Student: The target is a bacterial catechol 2,3-dioxygenase-like enzyme of the lactoylglutathione lyase family.

Target sequence: MFSHVQLGARDLSRMIRFYDDVLAELGLKRAANVDDIAGVIWKKAGQRWPQFVVNVPYNGLPATWGNGCQISFAAVSPDAVASAWSVALACGGYDEGEPGIRPLYNEDFYSAYCRDPEGNKLSFVFAGGLSDSFKGI

Starting antibody Fv: VH: QVQLQQPGAELVKPGASVKLSCKASGYTFTNYFIHWVKQRPGRGLEWIGRIHPKFDYIAYNEKFKSKATLQVDKPSSTAYMQLSSLTSEDSAVYYCAREDLVKTPGMEYWGQGTTLTVSS VL: QAVVTQESALTTSPGETVTLTCRSSTGAVTTGNSANWVQEKPDHLFTGLIGGTSNRAPGVPARFSGSLIGDKAALTITGGQTEDEAIYFCALYYSNVYVFGGGTKLTVL

Computed backbone of the complex, before any changes:
């Protein structure tokens, strides 16, 4: 569906530190030698796409977060959801909803919510059909 | 008023294990990473690893994965590093340092260090 | 493992500006390496100065600044003072681990 998703950062070093640790809980690794694009890419090892990108804004102005925006990362298990959420809070994120089932969406829709250090809203999601796709990667 | 208190010295025999302590005060212990660093004369500094006290989230320098074990005791606000199978190469000064993740530079507050001597 | 390289020694005078550098064996140092600068004074007194390439720790004098210059991380001391005589270590971040440089001994004459 997506080739990539991209966020701007005001403090790239801080955001890299946050996402390195959080995305590792989801099986995503920082791509090597991403030095010349004013940013950083995370992806699954051995795959080119999809990518998560954090960089400085192209127009040179400070990054902002968007009210009503959310980036949702797929997780392979409820434990991965909880781990990613816990690591996010340890690394300077903010709590927006503890790990739990959200029965309004699906009987096995398990999710958690946070904001990164610069206020971008995130979720980590385990769900039935989604989990089968992840396990097959 | 942030303080990381370490014992000044430890003397141990080769082949033994030792558990070095780092008692934190002046802040909420469970909210910050604790790093461990080794200093040998003429060898500079070596980063050993870090631990988050609340989540037991631990990362190690691969060189030290079989040598060091990081732990915390939340009730006493104390971080520990256990070093196993000691040799003369482990004789060094060992520091703990608190990391303020996002707002300030990484390892800003340091303990005074524990001098470990491994001697027969 | 990556190797981090610093000048072994530099000399400056009070009031002068001096720049210390920190190079990575893996290529150009970027903001992704989250450079840290730490000061060691006599009797093993360590103080963090800079983290995240340019973020000054609380209480650190404004004469200390961090930046990227060319392919390296840099610590610049603008208007150095005799009390700045110390050993300065940089550390570079490589995906959840830090690697320290060998340290630069700064002499202020």
């Amino acid at each position: 569906m997506f080739s990539h998703v991209q966020l701007g950062a005001r403090d790239l070093s801080r955001m890299i530190r946050f996402y390195d640790d959080v995305l590792a809980e989801l099986g995503l690794k920082r791509a090597a030698n991403v030095d010349d694009i004013a940013g950083v890419i995370w992806k699954k090892a051995g795959q080119r796409w999809p990518q998560f990108v954090v960089n400085v804004p192209y127009n040179g102005l400070p990054a902002t977060w968007g009210n009503g925006c959310q980036i949702s990362f797929a997780a392979v298990s409820p434990d991965a959801v909880a781990s990613a959420w816990s690591v996010a809070l340890a690394c300077g994120g903010y709590d927006e909803g503890e790990p739990g089932i959200r029965p309004l969406y699906n009987e096995d829709f398990y999710s958690a919510y946070c904001r990164d250090p610069e206020g971008n809203k995130l979720s980590f999601v385990f769900a039935g059909g989604l989990s089968d796709s992840f396990k097959g990667i | 008023q942030v303080q990381l208190q370490q014992p000044g010295a430890e003397l141990v025999k080769p082949g033994a294990s030792v558990k070095l302590s780092c008692k934190a005060s002046g802040y909420t212990f469970t909210n910050y990473f604790i790093h461990w660093v080794k200093q040998r004369p003429g060898r500079g500094l070596e980063w050993i690893g870090r631990i988050h006290p609340k989540f037991d989230y631990i990362a190690y320098n691969e060189k030290f994965k079989s040598k060091a074990t990081l732990q915390v005791d939340k009730p006493s606000s104390t971080a520990y590093m256990q070093l196993s199978s000691l040799t003369s190469e482990d004789s060094a000064v060992y520091y703990c340092a608190r990391e303020d993740l996002v707002k300030t530079p990484g390892m800003e507050y340091w303990g005074q260090g524990t001098t470990l001597t491994v001697s027969s | 493992q990556a190797v981090v390289t610093q000048e072994s020694a530099l000399t400056t005078s009070p009031g002068e500006t001096v720049t210390l550098t920190c190079r990575s064996s893996t290529g150009a140092v970027t903001t992704g390496n989250s450079a840290n600068w730490v000061q060691e004074k006599p009797d093993h007194l360590f103080t963090g100065l800079i983290g995240g390439t340019s973020n000054r720790a609380p209480g650190v004098p404004a004469r200390f600044s961090g930046s990227l210059i060319g392919d390296k991380a840099a610590l610049t001391i603008t208007g150095g003072q005799t009390e700045d005589e110390a050993i300065y270590f940089c550390a570079l971040y490589y995906s959840n681990v830090y690697v320290f440089g060998g340290g630069t001994k700064l002499t202020v004459l």

Tutor: Every structure and outcome here is computed, so better and worse reflect predictions and not measured affinities.

Student: Numbering sequentially along each chain, what does VH p.Tyr32Ile in CDR-H1 do?

Tutor: It gives a predicted gain and becomes the running best. Neither the aromatic tyrosine nor the branched isoleucine holds a steady target contact, so the contacts leave this unexplained.

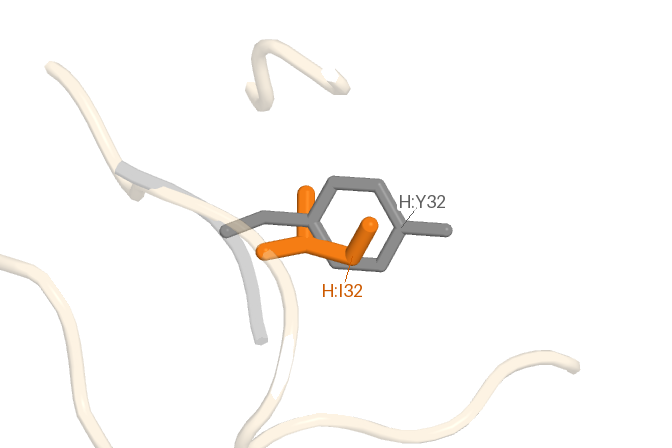
VH p.Tyr32Ile, with no target residue near enough to draw; close-ups show old side chains in gray, new ones in orange and target residues in blue. The close-ups each come from a single predicted structure, whose polar contacts are dashed; the description keeps to bonds found in a majority of the models.

Student: What about VL p.Tyr93Arg in CDR-L3?

Tutor: Predicted binding is weaker, so tyrosine stays. It packs against target Arg17 and Asp20 and hydrogen-bonds to Asp21, all on one helix, whereas the variant cannot be placed with confidence. Arginine might seem suited to the aspartates, but it removes the ring and may bring a positive charge too near Arg17.

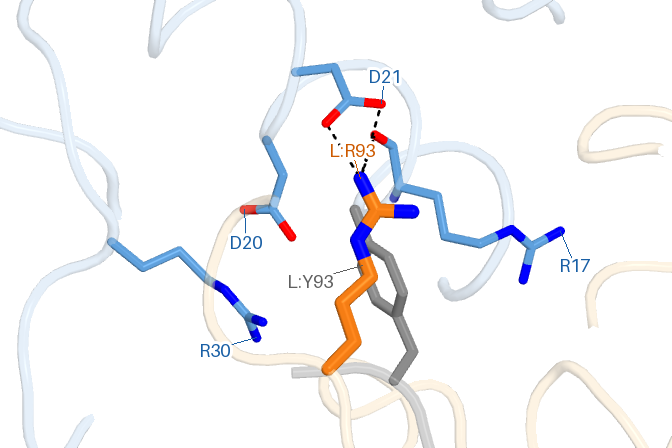
VL p.Tyr93Arg with target Arg17, Asp20, Asp21 and Arg30.

Student: And VH p.Glu99Asn + VL p.Asn55Gln?

Tutor: The pair ranks worse and is dropped. In CDR-H3, Glu99 forms a salt bridge with target Arg17, while neutral asparagine makes no steady contact. In CDR-L2, Asn55 grazes target Asp11, but glutamine lies against target Ile101 in a changed pose. Losing the charge pair is a plausible cause, though neither edit is isolated.

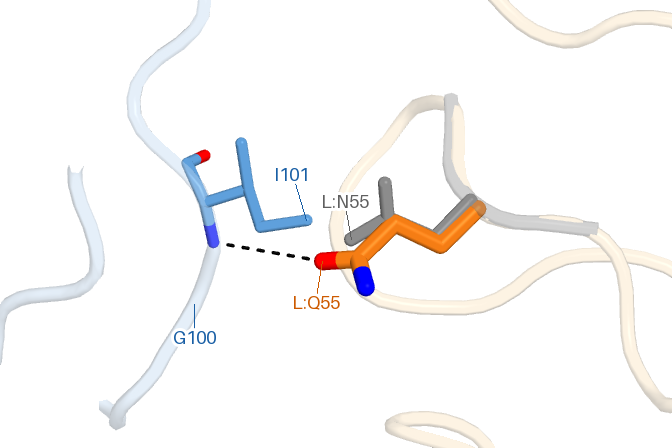
VL p.Asn55Gln with target Gly100 and Ile101, the old binder laid onto the new pose.

Student: How does VH p.Arg50Met + VL p.Asn55Arg fare?

Tutor: It brings a large predicted loss and is discarded. VH Arg50, in CDR-H2, sits near the like charge of target Arg17 but forms a salt bridge with Asp21. Methionine would remove repulsion and attraction together, while VL Arg55 adds bulk near target Asp11. No reliable pose emerges to separate these effects.

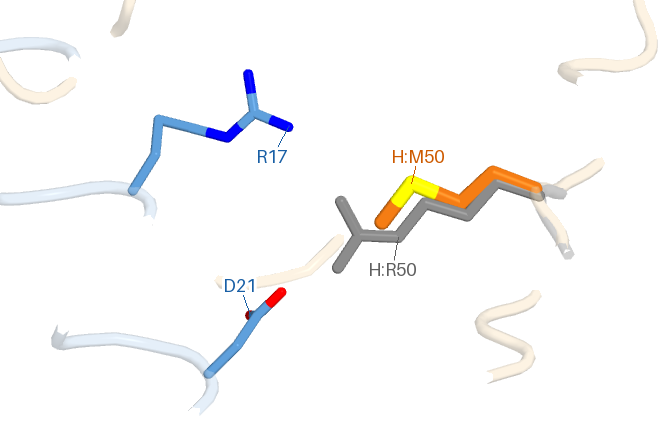
VH p.Arg50Met laid onto the earlier pose, with target Arg17 and Asp21.

Student: What comes of VH p.Phe55Leu + VL p.Asn96Val?

Tutor: This is predicted to impair binding, so neither is kept. VH Phe55, in CDR-H2, rests on Ser86, Leu89 and Ala90 of a second target helix, while VL Asn96, in CDR-L3, only brushes target Asp21. Leucine may cover that largely nonpolar patch less well, but the pose is uncertain and valine could contribute.

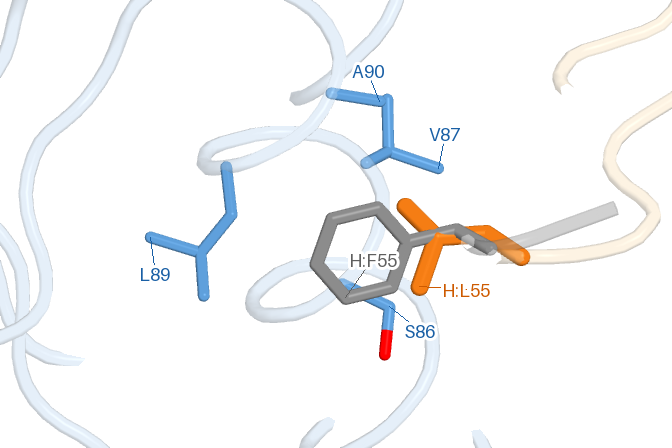
VH p.Phe55Leu with target Ser86, Val87, Leu89 and Ala90.

Student: What happens with VH p.His52Gln + VL p.Tyr98Trp?

Tutor: Predicted binding is stronger, and both join the running best. In CDR-H2, Gln52 keeps histidine's packing on target Ala90 and adds a hydrogen bond to its backbone. In CDR-L3, Trp98 still lies against target Arg17 but gives up tyrosine's hydrogen bond to it. A broad ring generally suits arginine, so either edit could help.

The neighbors adjust too. VH Tyr57 gains packing on target Ala90 and Cys91, and VL Tyr93 a hydrogen bond to Asp20. VH Phe33 loses packing on Ala90, VH Phe55 leaves Ser86, and VL Gly32 loses its backbone bond to Arg30.

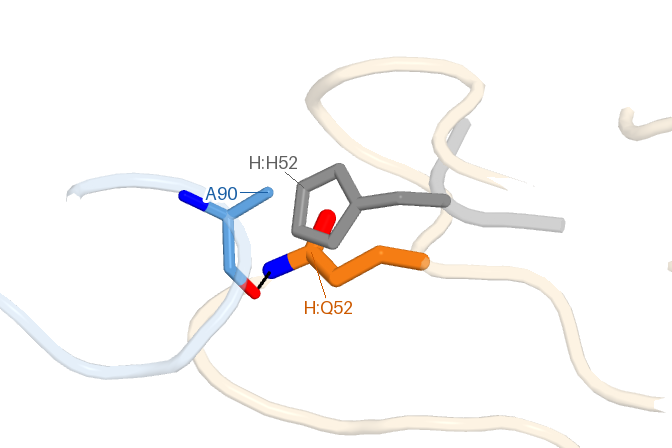
VH p.His52Gln with target Ala90.

Student: What does VH p.Phe55Asp do?

Tutor: It ranks far worse, and phenylalanine stays. The ring covers target Leu89 and Ala90, whereas the aspartate variant finds no dependable pose. A short, charged side chain is probably a poor partner for those hydrocarbon groups.

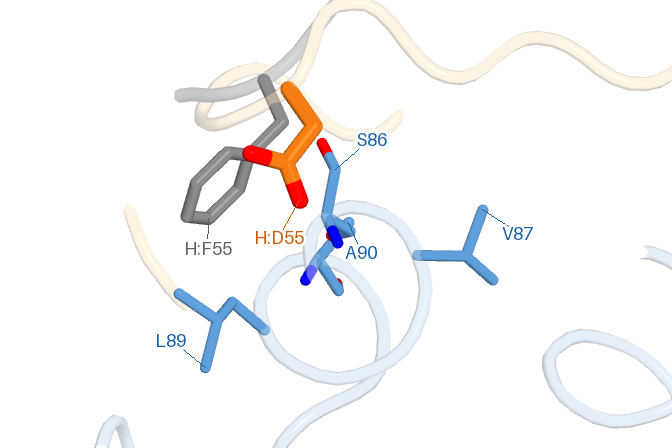
VH p.Phe55Asp laid onto the earlier pose, with target Ser86, Val87, Leu89 and Ala90.

Student: And VH p.Phe33Leu + VL p.Ser95Thr?

Tutor: A predicted loss rules out this pair. In CDR-H1, Phe33 lightly touches target Arg17, Ala90 and Cys91, while leucine reaches only Arg17. In CDR-L3, Ser95 skims target Asp20 and Arg30, and threonine packs on the former and hydrogen-bonds to the latter. The missing ring may outweigh these additions, though the edits are not separated.

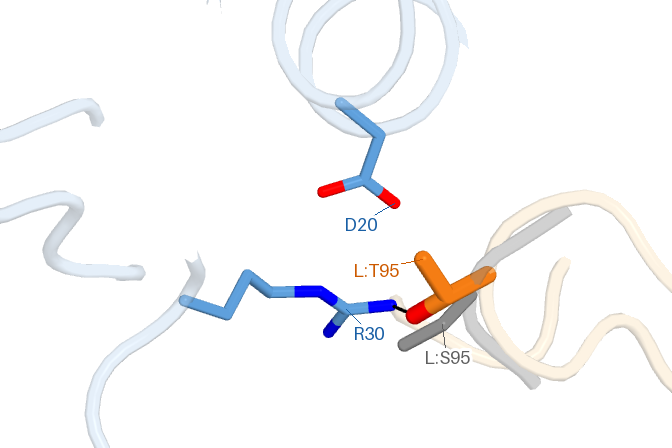
VL p.Ser95Thr with target Asp20 and Arg30.

Student: Where does VH p.Phe55Gly + VL p.Tyr93Arg land?

Tutor: It is predicted to bind far more weakly and is set aside. Glycine leaves no side chain to cover target Leu89 and Ala90, and arginine replaces the tyrosine that packs on Arg17 and bonds to Asp20. The pose is unreliable, but losing a ring from each helix may explain the result.

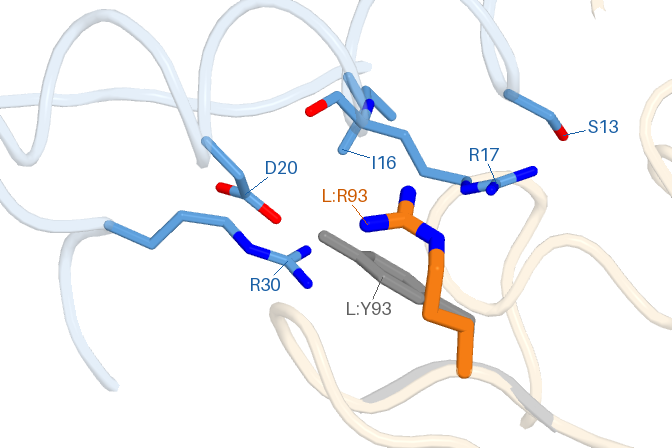
VL p.Tyr93Arg laid onto the earlier pose, with target Ser13, Ile16, Arg17, Asp20 and Arg30.

Student: How about VH p.Phe55Arg + VH p.Val102Pro?

Tutor: The running best holds, as this ranks worse. Arg55 still packs on target Leu89 and Ala90, presumably through its hydrocarbon stem. In CDR-H3, Pro102 keeps valine's backbone hydrogen bond to target Arg14 and adds packing there. The contacts do not explain the loss; a charge on a nonpolar patch or a stiffened loop might.

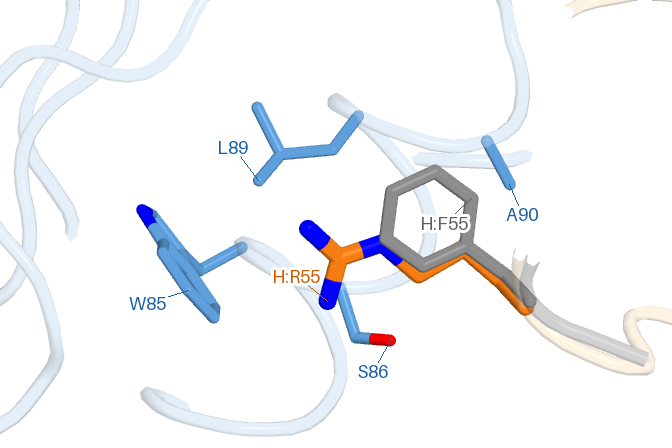
VH p.Phe55Arg with target Trp85, Ser86, Leu89 and Ala90.

Student: What does VL p.Tyr93Arg do alone on the current running best?

Tutor: Predicted binding is much weaker, so it is rejected again. Tyrosine's packing on target Arg17 and hydrogen bond to Asp20 give way to an uncertain pose. This edit alone impairs predicted binding in two backgrounds, suggesting that the site prefers a neutral ring with a hydroxyl to a positive charge.

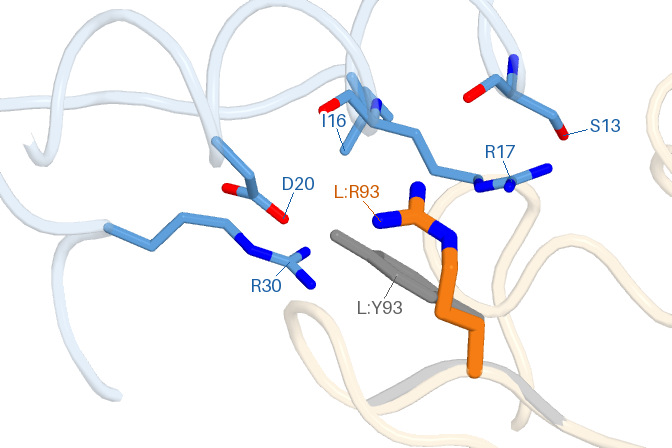
VL p.Tyr93Arg laid onto the earlier pose, with target Ser13, Ile16, Arg17, Asp20 and Arg30.

Student: And VH p.Glu99Asn + VL p.Asn55Leu?

Tutor: The predicted loss is large, and both are dropped. VH Glu99 pairs with target Arg17, and VL Asn55 now hydrogen-bonds to target Asp11. Asparagine cannot form the salt bridge, nor leucine's side chain the hydrogen bond, and no convincing pose results. Both steps that alter these positions change them together, so their shares remain unknown.

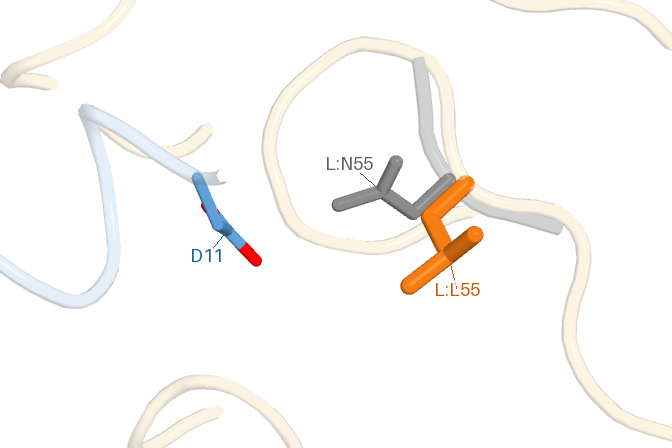
VL p.Asn55Leu laid onto the earlier pose, with target Asp11.

Student: What is the effect of VL p.Ala57Leu in CDR-L2?

Tutor: It is predicted to bind far more tightly and becomes the running best. Neither residue steadily touches the target, but VH Pro105 gains packing on target Arg14. The larger side chain may help position CDR-H3 indirectly, although that is only an inference.

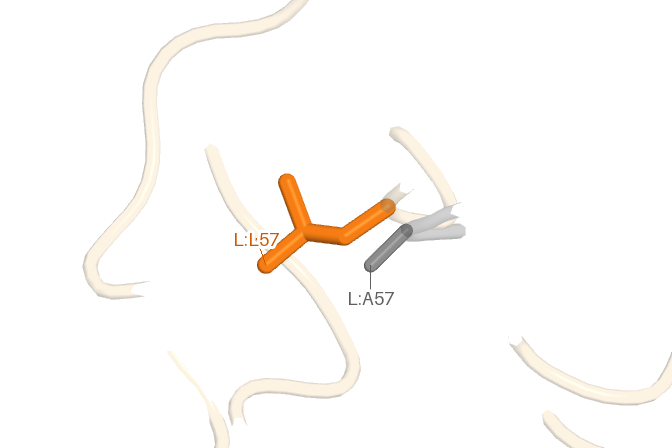
VL p.Ala57Leu, with no target residue near enough to draw.

Student: What follows from VH p.Phe29Ser + VH p.Ile58Thr?

Tutor: They are predicted to improve binding and are carried forward. These positions, in CDR-H1 and CDR-H2, become smaller and more polar, with no steady target contact before or after. Elsewhere, VL Thr31 gains a backbone hydrogen bond to target Asp36, while VH Leu101 loses one to Arg14. The loops may settle differently, but neither edit can be credited alone.

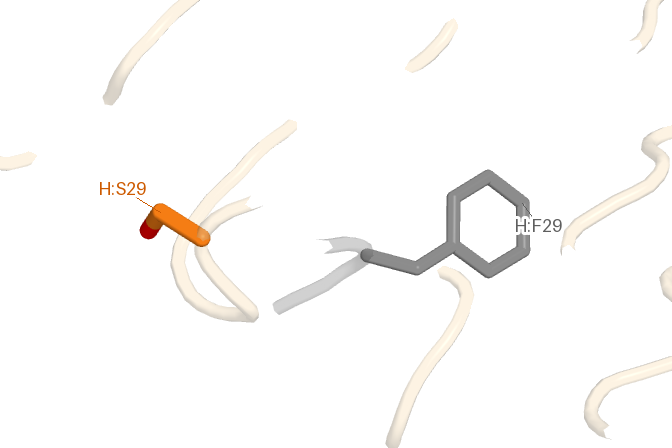
VH p.Phe29Ser, the old binder laid onto the new pose, with no target residue near enough to draw.

Student: And VH p.Phe33Pro?

Tutor: It ranks much worse, so Phe33 remains. Its light contacts with target Arg17, Ala90 and Cys91 vanish with proline. VH Phe55 regains target Ser86, but VH Tyr57 loses Ala90 and VL Thr31 loses its bonds to Asp36. The ring may support the surrounding interface, or proline may distort the loop.

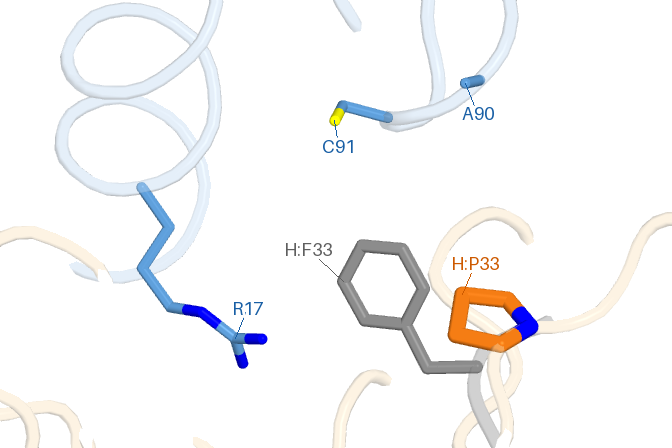
VH p.Phe33Pro with target Arg17, Ala90 and Cys91.

Student: What about VL p.Thr30Arg + VL p.Thr31Arg in CDR-L1?

Tutor: Predicted binding is far weaker, and the threonines stay. Thr30 only grazes target Asp36, but Thr31 packs on Leu12 and Ser13, makes backbone hydrogen bonds with Ser13 and Asp36, and adds a further bond to Asp36. The variant has no trustworthy pose. Two long arginines may crowd this close fit despite the nearby acid.

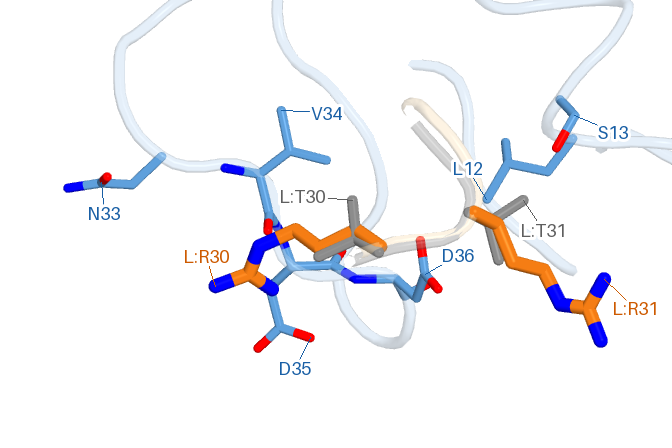
VL p.Thr30Arg + VL p.Thr31Arg laid onto the earlier pose, with target Leu12, Ser13, Asn33, Val34, Asp35 and Asp36.

Student: How does VL p.Ser34Asp, in the same loop, turn out?

Tutor: It gives a large predicted loss and is not kept. Serine just touches target Ser13 and Arg17, whereas aspartate hydrogen-bonds to Ser13 and both packs and forms a salt bridge with Arg17. However, VL Thr31 loses its backbone bonds to target Ser13 and Asp36, and VL Asn55 its bond to Asp11. The new charge pair seems to cost more than it supplies.

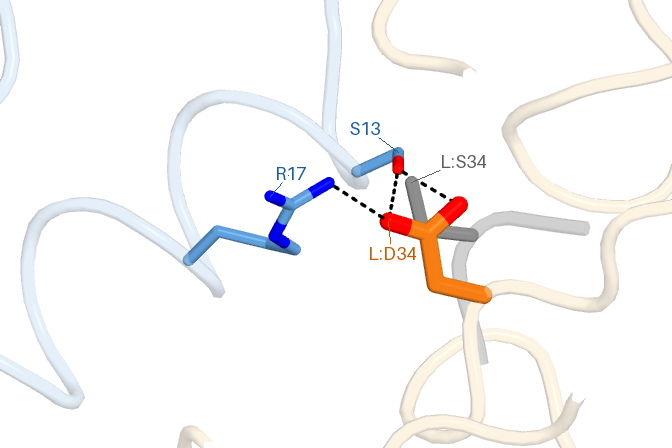
VL p.Ser34Asp with target Ser13 and Arg17.

Student: Which design is best overall?

Tutor: The one carrying VH p.Phe29Ser + p.Tyr32Ile + p.His52Gln + p.Ile58Thr and VL p.Ala57Leu + p.Tyr98Trp. It ranks far better than the start, with a confidently predicted interface.

Its sequence: VH: QVQLQQPGAELVKPGASVKLSCKASGYTSTNIFIHWVKQRPGRGLEWIGRIQPKFDYTAYNEKFKSKATLQVDKPSSTAYMQLSSLTSEDSAVYYCAREDLVKTPGMEYWGQGTTLTVSS VL: QAVVTQESALTTSPGETVTLTCRSSTGAVTTGNSANWVQEKPDHLFTGLIGGTSNRLPGVPARFSGSLIGDKAALTITGGQTEDEAIYFCALYYSNVWVFGGGTKLTVL

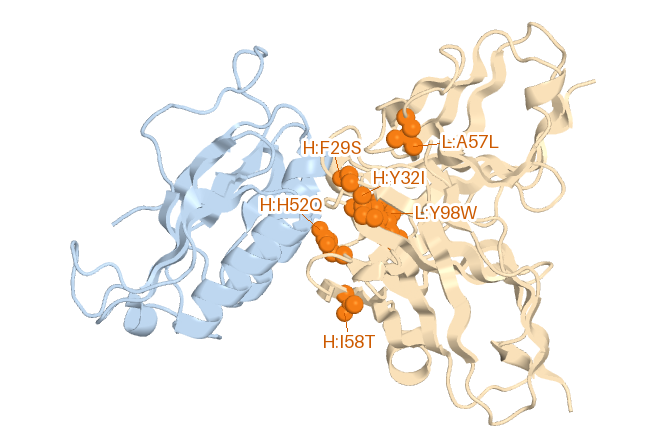
The final complex, target in pale blue and binder in pale orange, with side chains that differ from the start as orange spheres.

Student: So what does this target want from a binder?

Tutor: The predictions favor gripping two helices. On one, target Arg17 takes an acid at VH Glu99 and aromatic packing from VL Tyr93 and Trp98. Target Asp20 takes a hydrogen bond from VL Tyr93, Asp21 pairs with VH Arg50 and Tyr57, and Arg14 meets the CDR-H3 backbone and VH Pro105.

On the other, target Val87, Leu89, Ala90 and Cys91 favor nonpolar cover from VH Phe55, Tyr57 and Leu101, with VH Gln52 bonding to the Ala90 backbone and VH Phe33 alongside. Small polar residues suit the edge: VL Thr31 at target Ser13 and Asp36, and VL Asn55 at Asp11.

The predictions argue against replacing the rings at VH Phe33, VH Phe55 or VL Tyr93, and against the added CDR-L1 charges tried here. They also favor keeping the existing salt bridges, though that evidence comes from paired edits. Positions without direct contact, notably VL Leu57, can bring predicted gains, while an extra contact may not help if it displaces others.